Fitting a nanobody to holo-[acyl-carrier-protein] synthase

A surface that mixes positively charged side chains with hydrophobic ones poses a double problem: a binder has to cover the greasy groups without stripping water from charges that it cannot pair. The largely helical site considered here, on holo-[acyl-carrier-protein] synthase from Neisseria meningitidis, was such a surface. All structures and outcomes below came from computation, not from measurements of affinity.

The target sequence was: MIYGIGTDIVSLKRIIRLNKKFGQAFAGRILTPEELLEFPQAGKPVNYLAKRFAAKEAFAKAVGTGIRGAVSFRNIGIGHDALGKPEFFYGPALSKWLEEQGISRVSLSMSDEEDTVLAFVVAEK

The starting nanobody was: QLQLVESGGGLVQAGGSMRLSCAASRNIDDYIMGWHRQAPGKQRELVAKIYDDLTLYADSVKGRFTISRDNTKNTVYLQMNSLKVEDTAVYYCAAEDTDSDDEYWGQGTQVTVSS

Computed backbone of the complex, before any changes:
Amino acid sequence: MIYGIGTDIVSLKRIIRLNKKFGQAFAGRILTPEELLEFPQAGKPVNYLAKRFAAKEAFAKAVGTGIRGAVSFRNIGIGHDALGKPEFFYGPALSKWLEEQGISRVSLSMSDEEDTVLAFVVAEK
Amino acid sequence: QLQLVESGGGLVQAGGSMRLSCAASRNIDDYIMGWHRQAPGKQRELVAKIYDDLTLYADSVKGRFTISRDNTKNTVYLQMNSLKVEDTAVYYCAAEDTDSDDEYWGQGTQVTVSS
Repeated sequence: MIYGIGTDIVSLKRIIRLNKKFGQAFAGRILTPEELLEFPQAGKPVNYLAKRFAAKEAFAKAVGTGIRGAVSFRNIGIGHDALGKPEFFYGPALSKWLEEQGISRVSLSMSDEEDTVLAFVVAEK
Repeated sequence: QLQLVESGGGLVQAGGSMRLSCAASRNIDDYIMGWHRQAPGKQRELVAKIYDDLTLYADSVKGRFTISRDNTKNTVYLQMNSLKVEDTAVYYCAAEDTDSDDEYWGQGTQVTVSS
């Protein structure tokens, strides 16, 4: 049963400007500790940031809270399965919160064009 | 389009405190807001900037100055503590659009720190 859905569209230009103006502080705000360890190896740093920003905003919309409390940029991680498909992983506080809400699975799909990233998220109960 | 009006400048003794205000004519949520200063004969330099809860400070003011914002009043503040004569300058409020290269500047307010 669908708990909620969320979408977000992110301009790469906006991410470029924020990253340029704030440097590591911007990445530190939007990436989990695990993602921060991976980030230096990203072949396209701006795309890496934009995809995670969009996915995490879409996640927050899908679960209905926006970014607040346990639903935070640092608690929502994006990884990939063996086939390269994007999937979420969670910090302990968010994992617990999802269980309390009865949310059993959250699915992610992403698409990107030259200047734009789109994320689409479905939360299931 | 976006108008910025600084206030709060003036004369203060070294070691003293002062708060500058920058009132914006419209919503500032999507702007990087900041304070810059220009001492006589020197180039304008960044003092502090803020976007949402992200802040950055020039090394020369860290620990002494605090930038903050009040979204309900479309106002940005610069709290300046432990002022030094070297802080004497004209202070400018600036806004940078996150979606373009557009910049907006106030007319500036004089801060003079006497020994």

Residues were numbered sequentially along each chain, not by an antibody scheme. In the starting model, the nanobody's Ile32 in CDR1 and Tyr51, Leu54 and Leu56 in CDR2 gathered around target Phe22. Asp52 and Asp53 in CDR2 paired with target Arg29, while Glu96 and Asp101 in CDR3 paired with target Lys21 and Arg17, respectively. Each design was made from the best so far, called the template.

The first design put leucine in place of Glu96 and tryptophan in place of Asp99, and ranked slightly worse. Glu96 had formed a salt bridge with target Lys21, and the Asp99 backbone had hydrogen-bonded to target Arg17. Losing the charge pair may have mattered, but the new complex could not be modelled reliably.

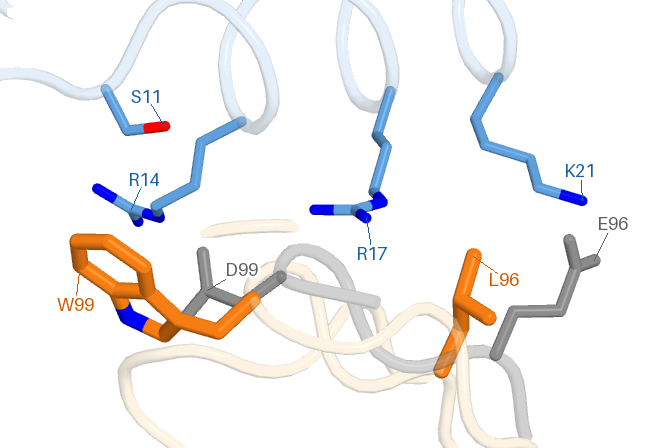
Leucine at 96 and tryptophan at 99 near target Arg14, Arg17 and Lys21, with old side chains gray, new ones orange and target residues blue. Throughout, dashed lines are the polar contacts of just the one model drawn; the text goes by what most predictions agree on, which may be fewer bonds.

Phenylalanine in place of Leu54, with tyrosine in place of Thr98, left predicted binding about the same. Phe54 gave up leucine's contact with target Ala25 but reached Leu18, Ile30 and Phe53. Tyr98 lay against target Arg14, Arg17 and Leu18, which threonine had only grazed. The added contact brought no net benefit.

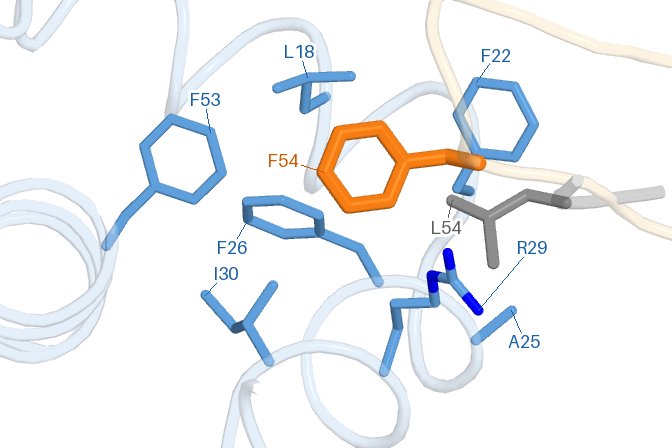
Phenylalanine in place of Leu54, among target Leu18, Phe22, Phe26, Ile30 and Phe53.

With phenylalanine in place of Thr55 and aspartate in place of Ser100, the ranking hardly moved. Position 55, formerly at the fringe of the interface, now rested on target Arg29, while position 100 lost its backbone hydrogen bond to target Arg17. The effects may have cancelled, or both may have been small.

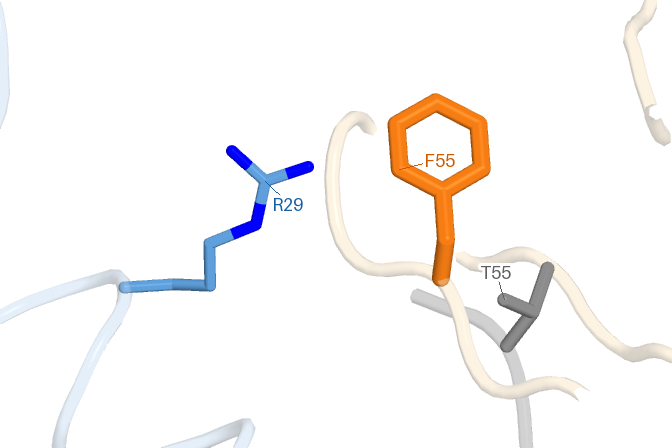
Phenylalanine in place of Thr55, beside target Arg29.

Serine in place of Thr98 was expected to leave affinity essentially unchanged. Its backbone took up a hydrogen bond to target Arg17 as the nanobody's Asp99 lost one, apparently an even trade. The starting nanobody remained the template.

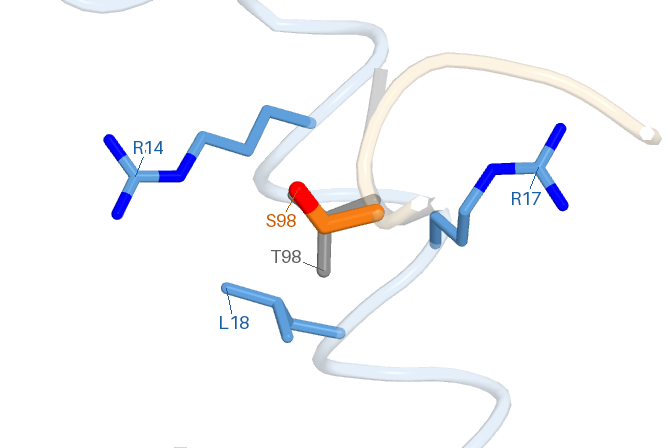
Serine in place of Thr98, near target Arg14, Arg17 and Leu18.

Glutamate in place of Asp52, together with methionine in place of Leu54, was predicted to boost binding. Position 52 left its salt bridge with target Arg29 to lie against Ile67 and Phe73, despite the nearby negative charge of target Glu57. Met54 retained target Phe22, Phe26 and Arg29 as neighbours and reached Ile30, while the nanobody's Tyr51 met target Phe53. Broader hydrophobic packing plausibly outweighed the repulsion, though neither substitution could be credited alone. This design became the template.

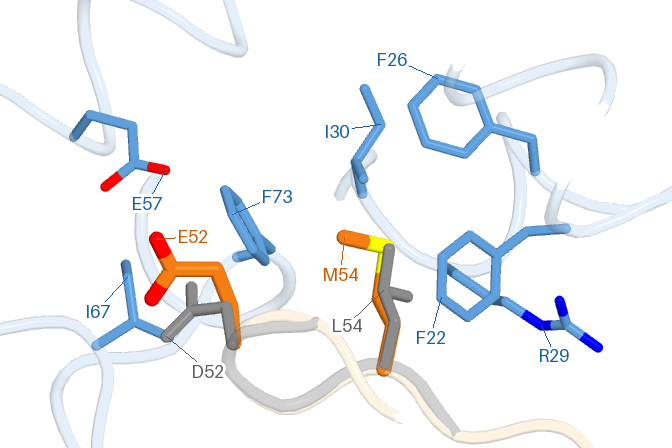
Glutamate at 52 and methionine at 54 near target Phe22, Ile30, Glu57, Ile67 and Phe73, with the old binder overlaid on the new pose.

Glutamate in place of Asp99 ranked slightly worse. In the new template, Asp99 formed a salt bridge with target Arg14. The longer acid instead hydrogen-bonded to target Ser11, and the nanobody's Asp30 also lost its pairing with Arg14. New salt bridges from CDR2 to target Arg29 apparently did not quite compensate.

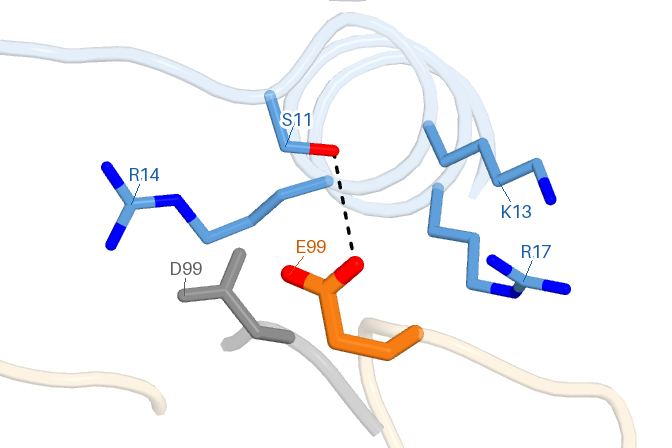
Glutamate in place of Asp99, near target Ser11, Arg14 and Arg17.

Restoring aspartate in place of Glu52 was expected to reduce affinity. The shorter side chain returned to target Arg29 and abandoned Ile67 and Phe73, and the contacts of Tyr51 with target Phe53 and Met54 with target Ile30 disappeared. Because the charge was unchanged, this reversal suggested that glutamate's extra reach mattered.

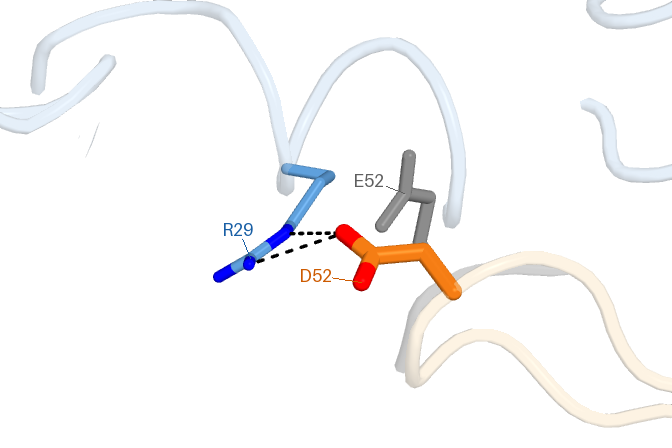
Aspartate in place of Glu52 beside target Arg29, with the old binder overlaid on the new pose.

A design with isoleucine in place of Asp53 and tyrosine in place of Ser100 ranked far worse. Asp53 had only skimmed target Ile67, Ser72 and Phe73, and Ser100 had bonded to target Arg17 through its backbone. No dependable model of the complex emerged, so contacts could not explain the drop.

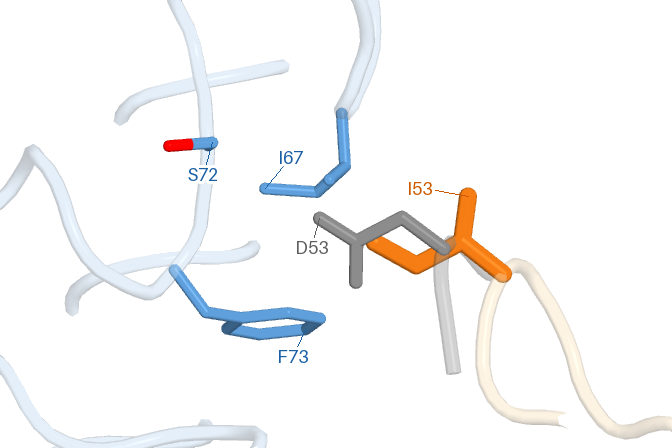
Isoleucine in place of Asp53, near target Ile67, Ser72 and Phe73.

Alanine in place of Thr98 was predicted to diminish binding. In this template, threonine hydrogen-bonded to target Arg14 and nestled against Arg14 and Leu18. Alanine, lacking the hydroxyl and the branch, scarcely reached the target, and some CDR2 packing was lost too. A residue that had been marginal at the start seemed to have become useful.

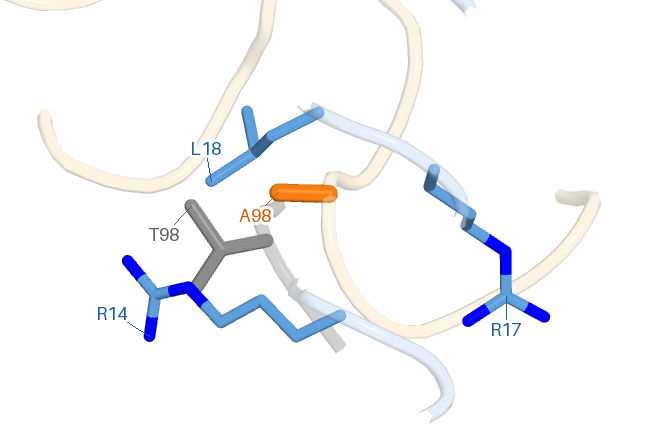
Alanine in place of Thr98, near target Arg14, Arg17 and Leu18.

Leucine in place of Met54, combined with glutamate in place of Asp99, ranked level with the template. Leucine touched target Ala25 instead of Ile30, and Glu99 again exchanged target Arg14 for Ser11. Since Glu99 alone had been slightly unfavorable, leucine appeared no worse than methionine here, pointing to Glu52 as the likelier source of the earlier gain.

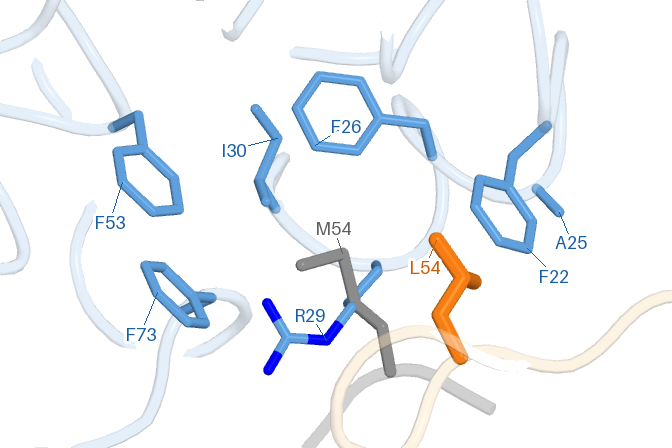
Leucine in place of Met54, among target Phe22, Ala25, Phe26, Arg29 and Ile30.

Glutamate in place of Thr55 and tyrosine in place of Asp99 were together expected to enhance affinity. Glu55, like threonine, only brushed target Phe22 and Arg29. Tyr99 replaced the salt bridge to target Arg14 with packing against it, and its backbone hydrogen-bonded to Arg17. Aromatic rings suit arginine's flat, charged head, and an acid near Arg29 might add some attraction, so either could have helped. Both were carried forward.

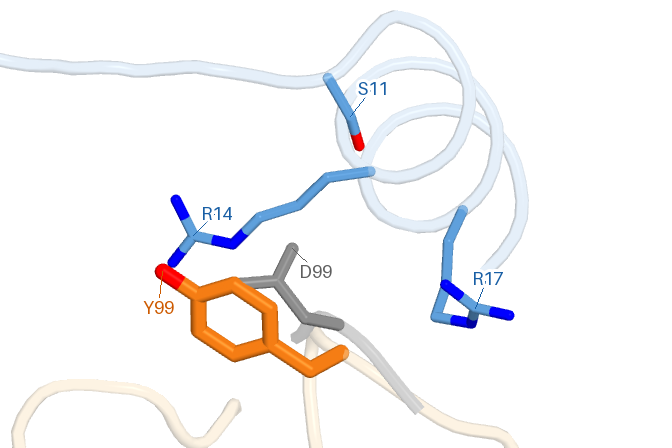
Tyrosine in place of Asp99, near target Ser11, Arg14 and Arg17.

Isoleucine in place of Met54 ranked better and entered the template. It kept methionine's contacts with target Phe22, Arg29, Ile30 and Phe73 but lost Phe26, so contacts alone did not explain the gain. A stiffer, branched side chain may have sacrificed less freedom on settling into this patch.

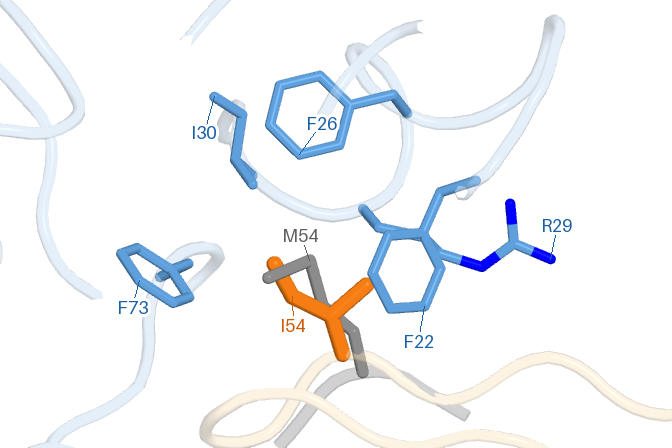
Isoleucine in place of Met54, among target Phe22, Phe26, Arg29, Ile30 and Phe73.

Tyrosine in place of Leu56 made little difference to predicted binding. Both side chains leaned on target Phe22, while contacts elsewhere were gained and lost. Either seemed able to cover that ring, and the template kept leucine.

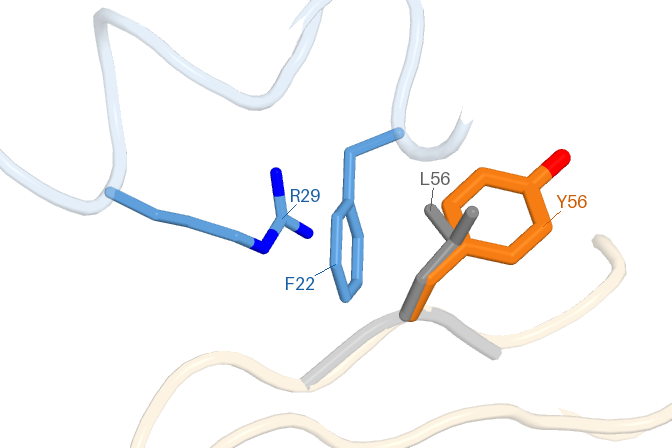
Tyrosine in place of Leu56, near target Phe22 and Arg29.

Leucine in place of Ile32, with tyrosine in place of Glu52, was predicted to diminish binding sharply. Leu32 held on to target Lys21 and Phe22 but lost Leu18. Tyr52 replaced the repulsion from target Glu57 with a hydrogen bond, yet no longer touched Ile67, and the nanobody's Asp53 lost its hold on target Ile67 and Phe73. Disturbed packing at either position could have been responsible.

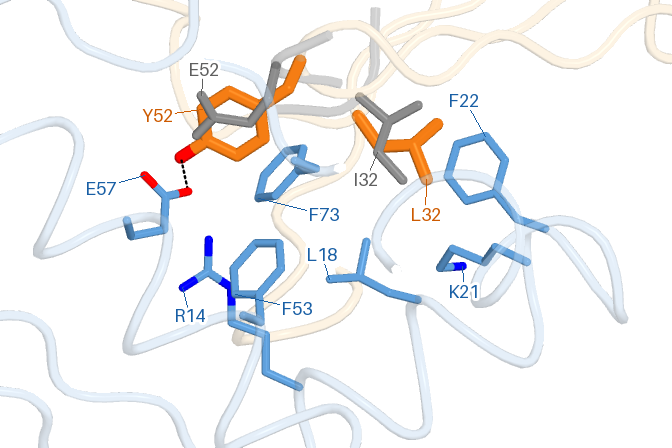
Leucine at 32 and tyrosine at 52, near target Leu18, Phe22, Phe53, Glu57 and Phe73.

Tyrosine in place of Thr98 and tryptophan in place of Tyr99 were expected to reduce affinity greatly. Both positions stopped packing against target Arg14 and rested on Arg17. The nanobody shifted, and its Ile32 came away from target Leu18 and Phe22. Adjacent large rings may have been too bulky for the earlier fit.

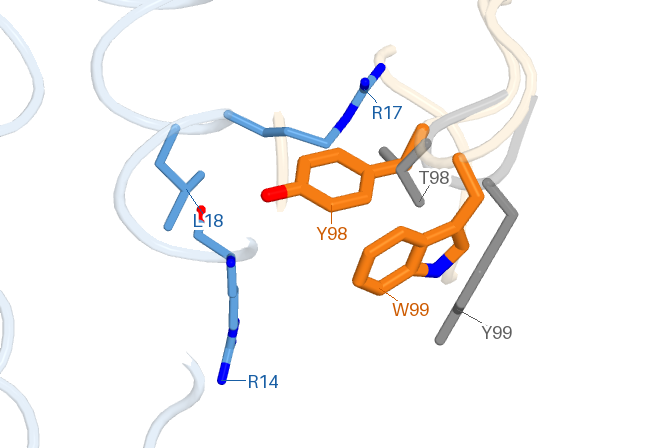
Tyrosine at 98 and tryptophan at 99 near target Arg14, Arg17 and Leu18, with the old binder overlaid on the new pose.

The best design overall carried glutamate in place of Asp52, isoleucine in place of Leu54, glutamate in place of Thr55 and tyrosine in place of Asp99. It ranked far better than the start, and its interface was predicted with moderate confidence.

Its sequence was: QLQLVESGGGLVQAGGSMRLSCAASRNIDDYIMGWHRQAPGKQRELVAKIYEDIELYADSVKGRFTISRDNTKNTVYLQMNSLKVEDTAVYYCAAEDTYSDDEYWGQGTQVTVSS

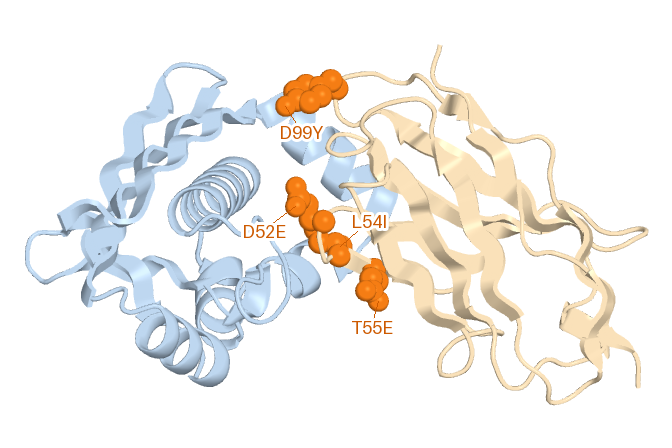
The final complex, with the target pale blue, the nanobody pale orange and the substituted side chains as orange spheres.

The predictions favored a binder that covered the target's hydrophobic patch around Leu18, Phe22 and Ile30 with Ile32, Tyr51, isoleucine at 54, and leucine or tyrosine at 56. At 52 they preferred glutamate, long enough to reach target Ile67 and Phe73, over aspartate paired with Arg29. In CDR3 they favored threonine at 98 and tyrosine at 99 against target Arg14, although that tyrosine was introduced only alongside Glu55. The binder's Asp30, Glu96 and Asp101 supplied acidic partners for target Arg14, Lys21 and Arg17. The changes to avoid were shortening Glu52, trimming Thr98 to alanine and, above all, the pairs Ile53 with Tyr100, Leu32 with Tyr52, and Tyr98 with Trp99, each of which added bulk at a large cost in predicted binding.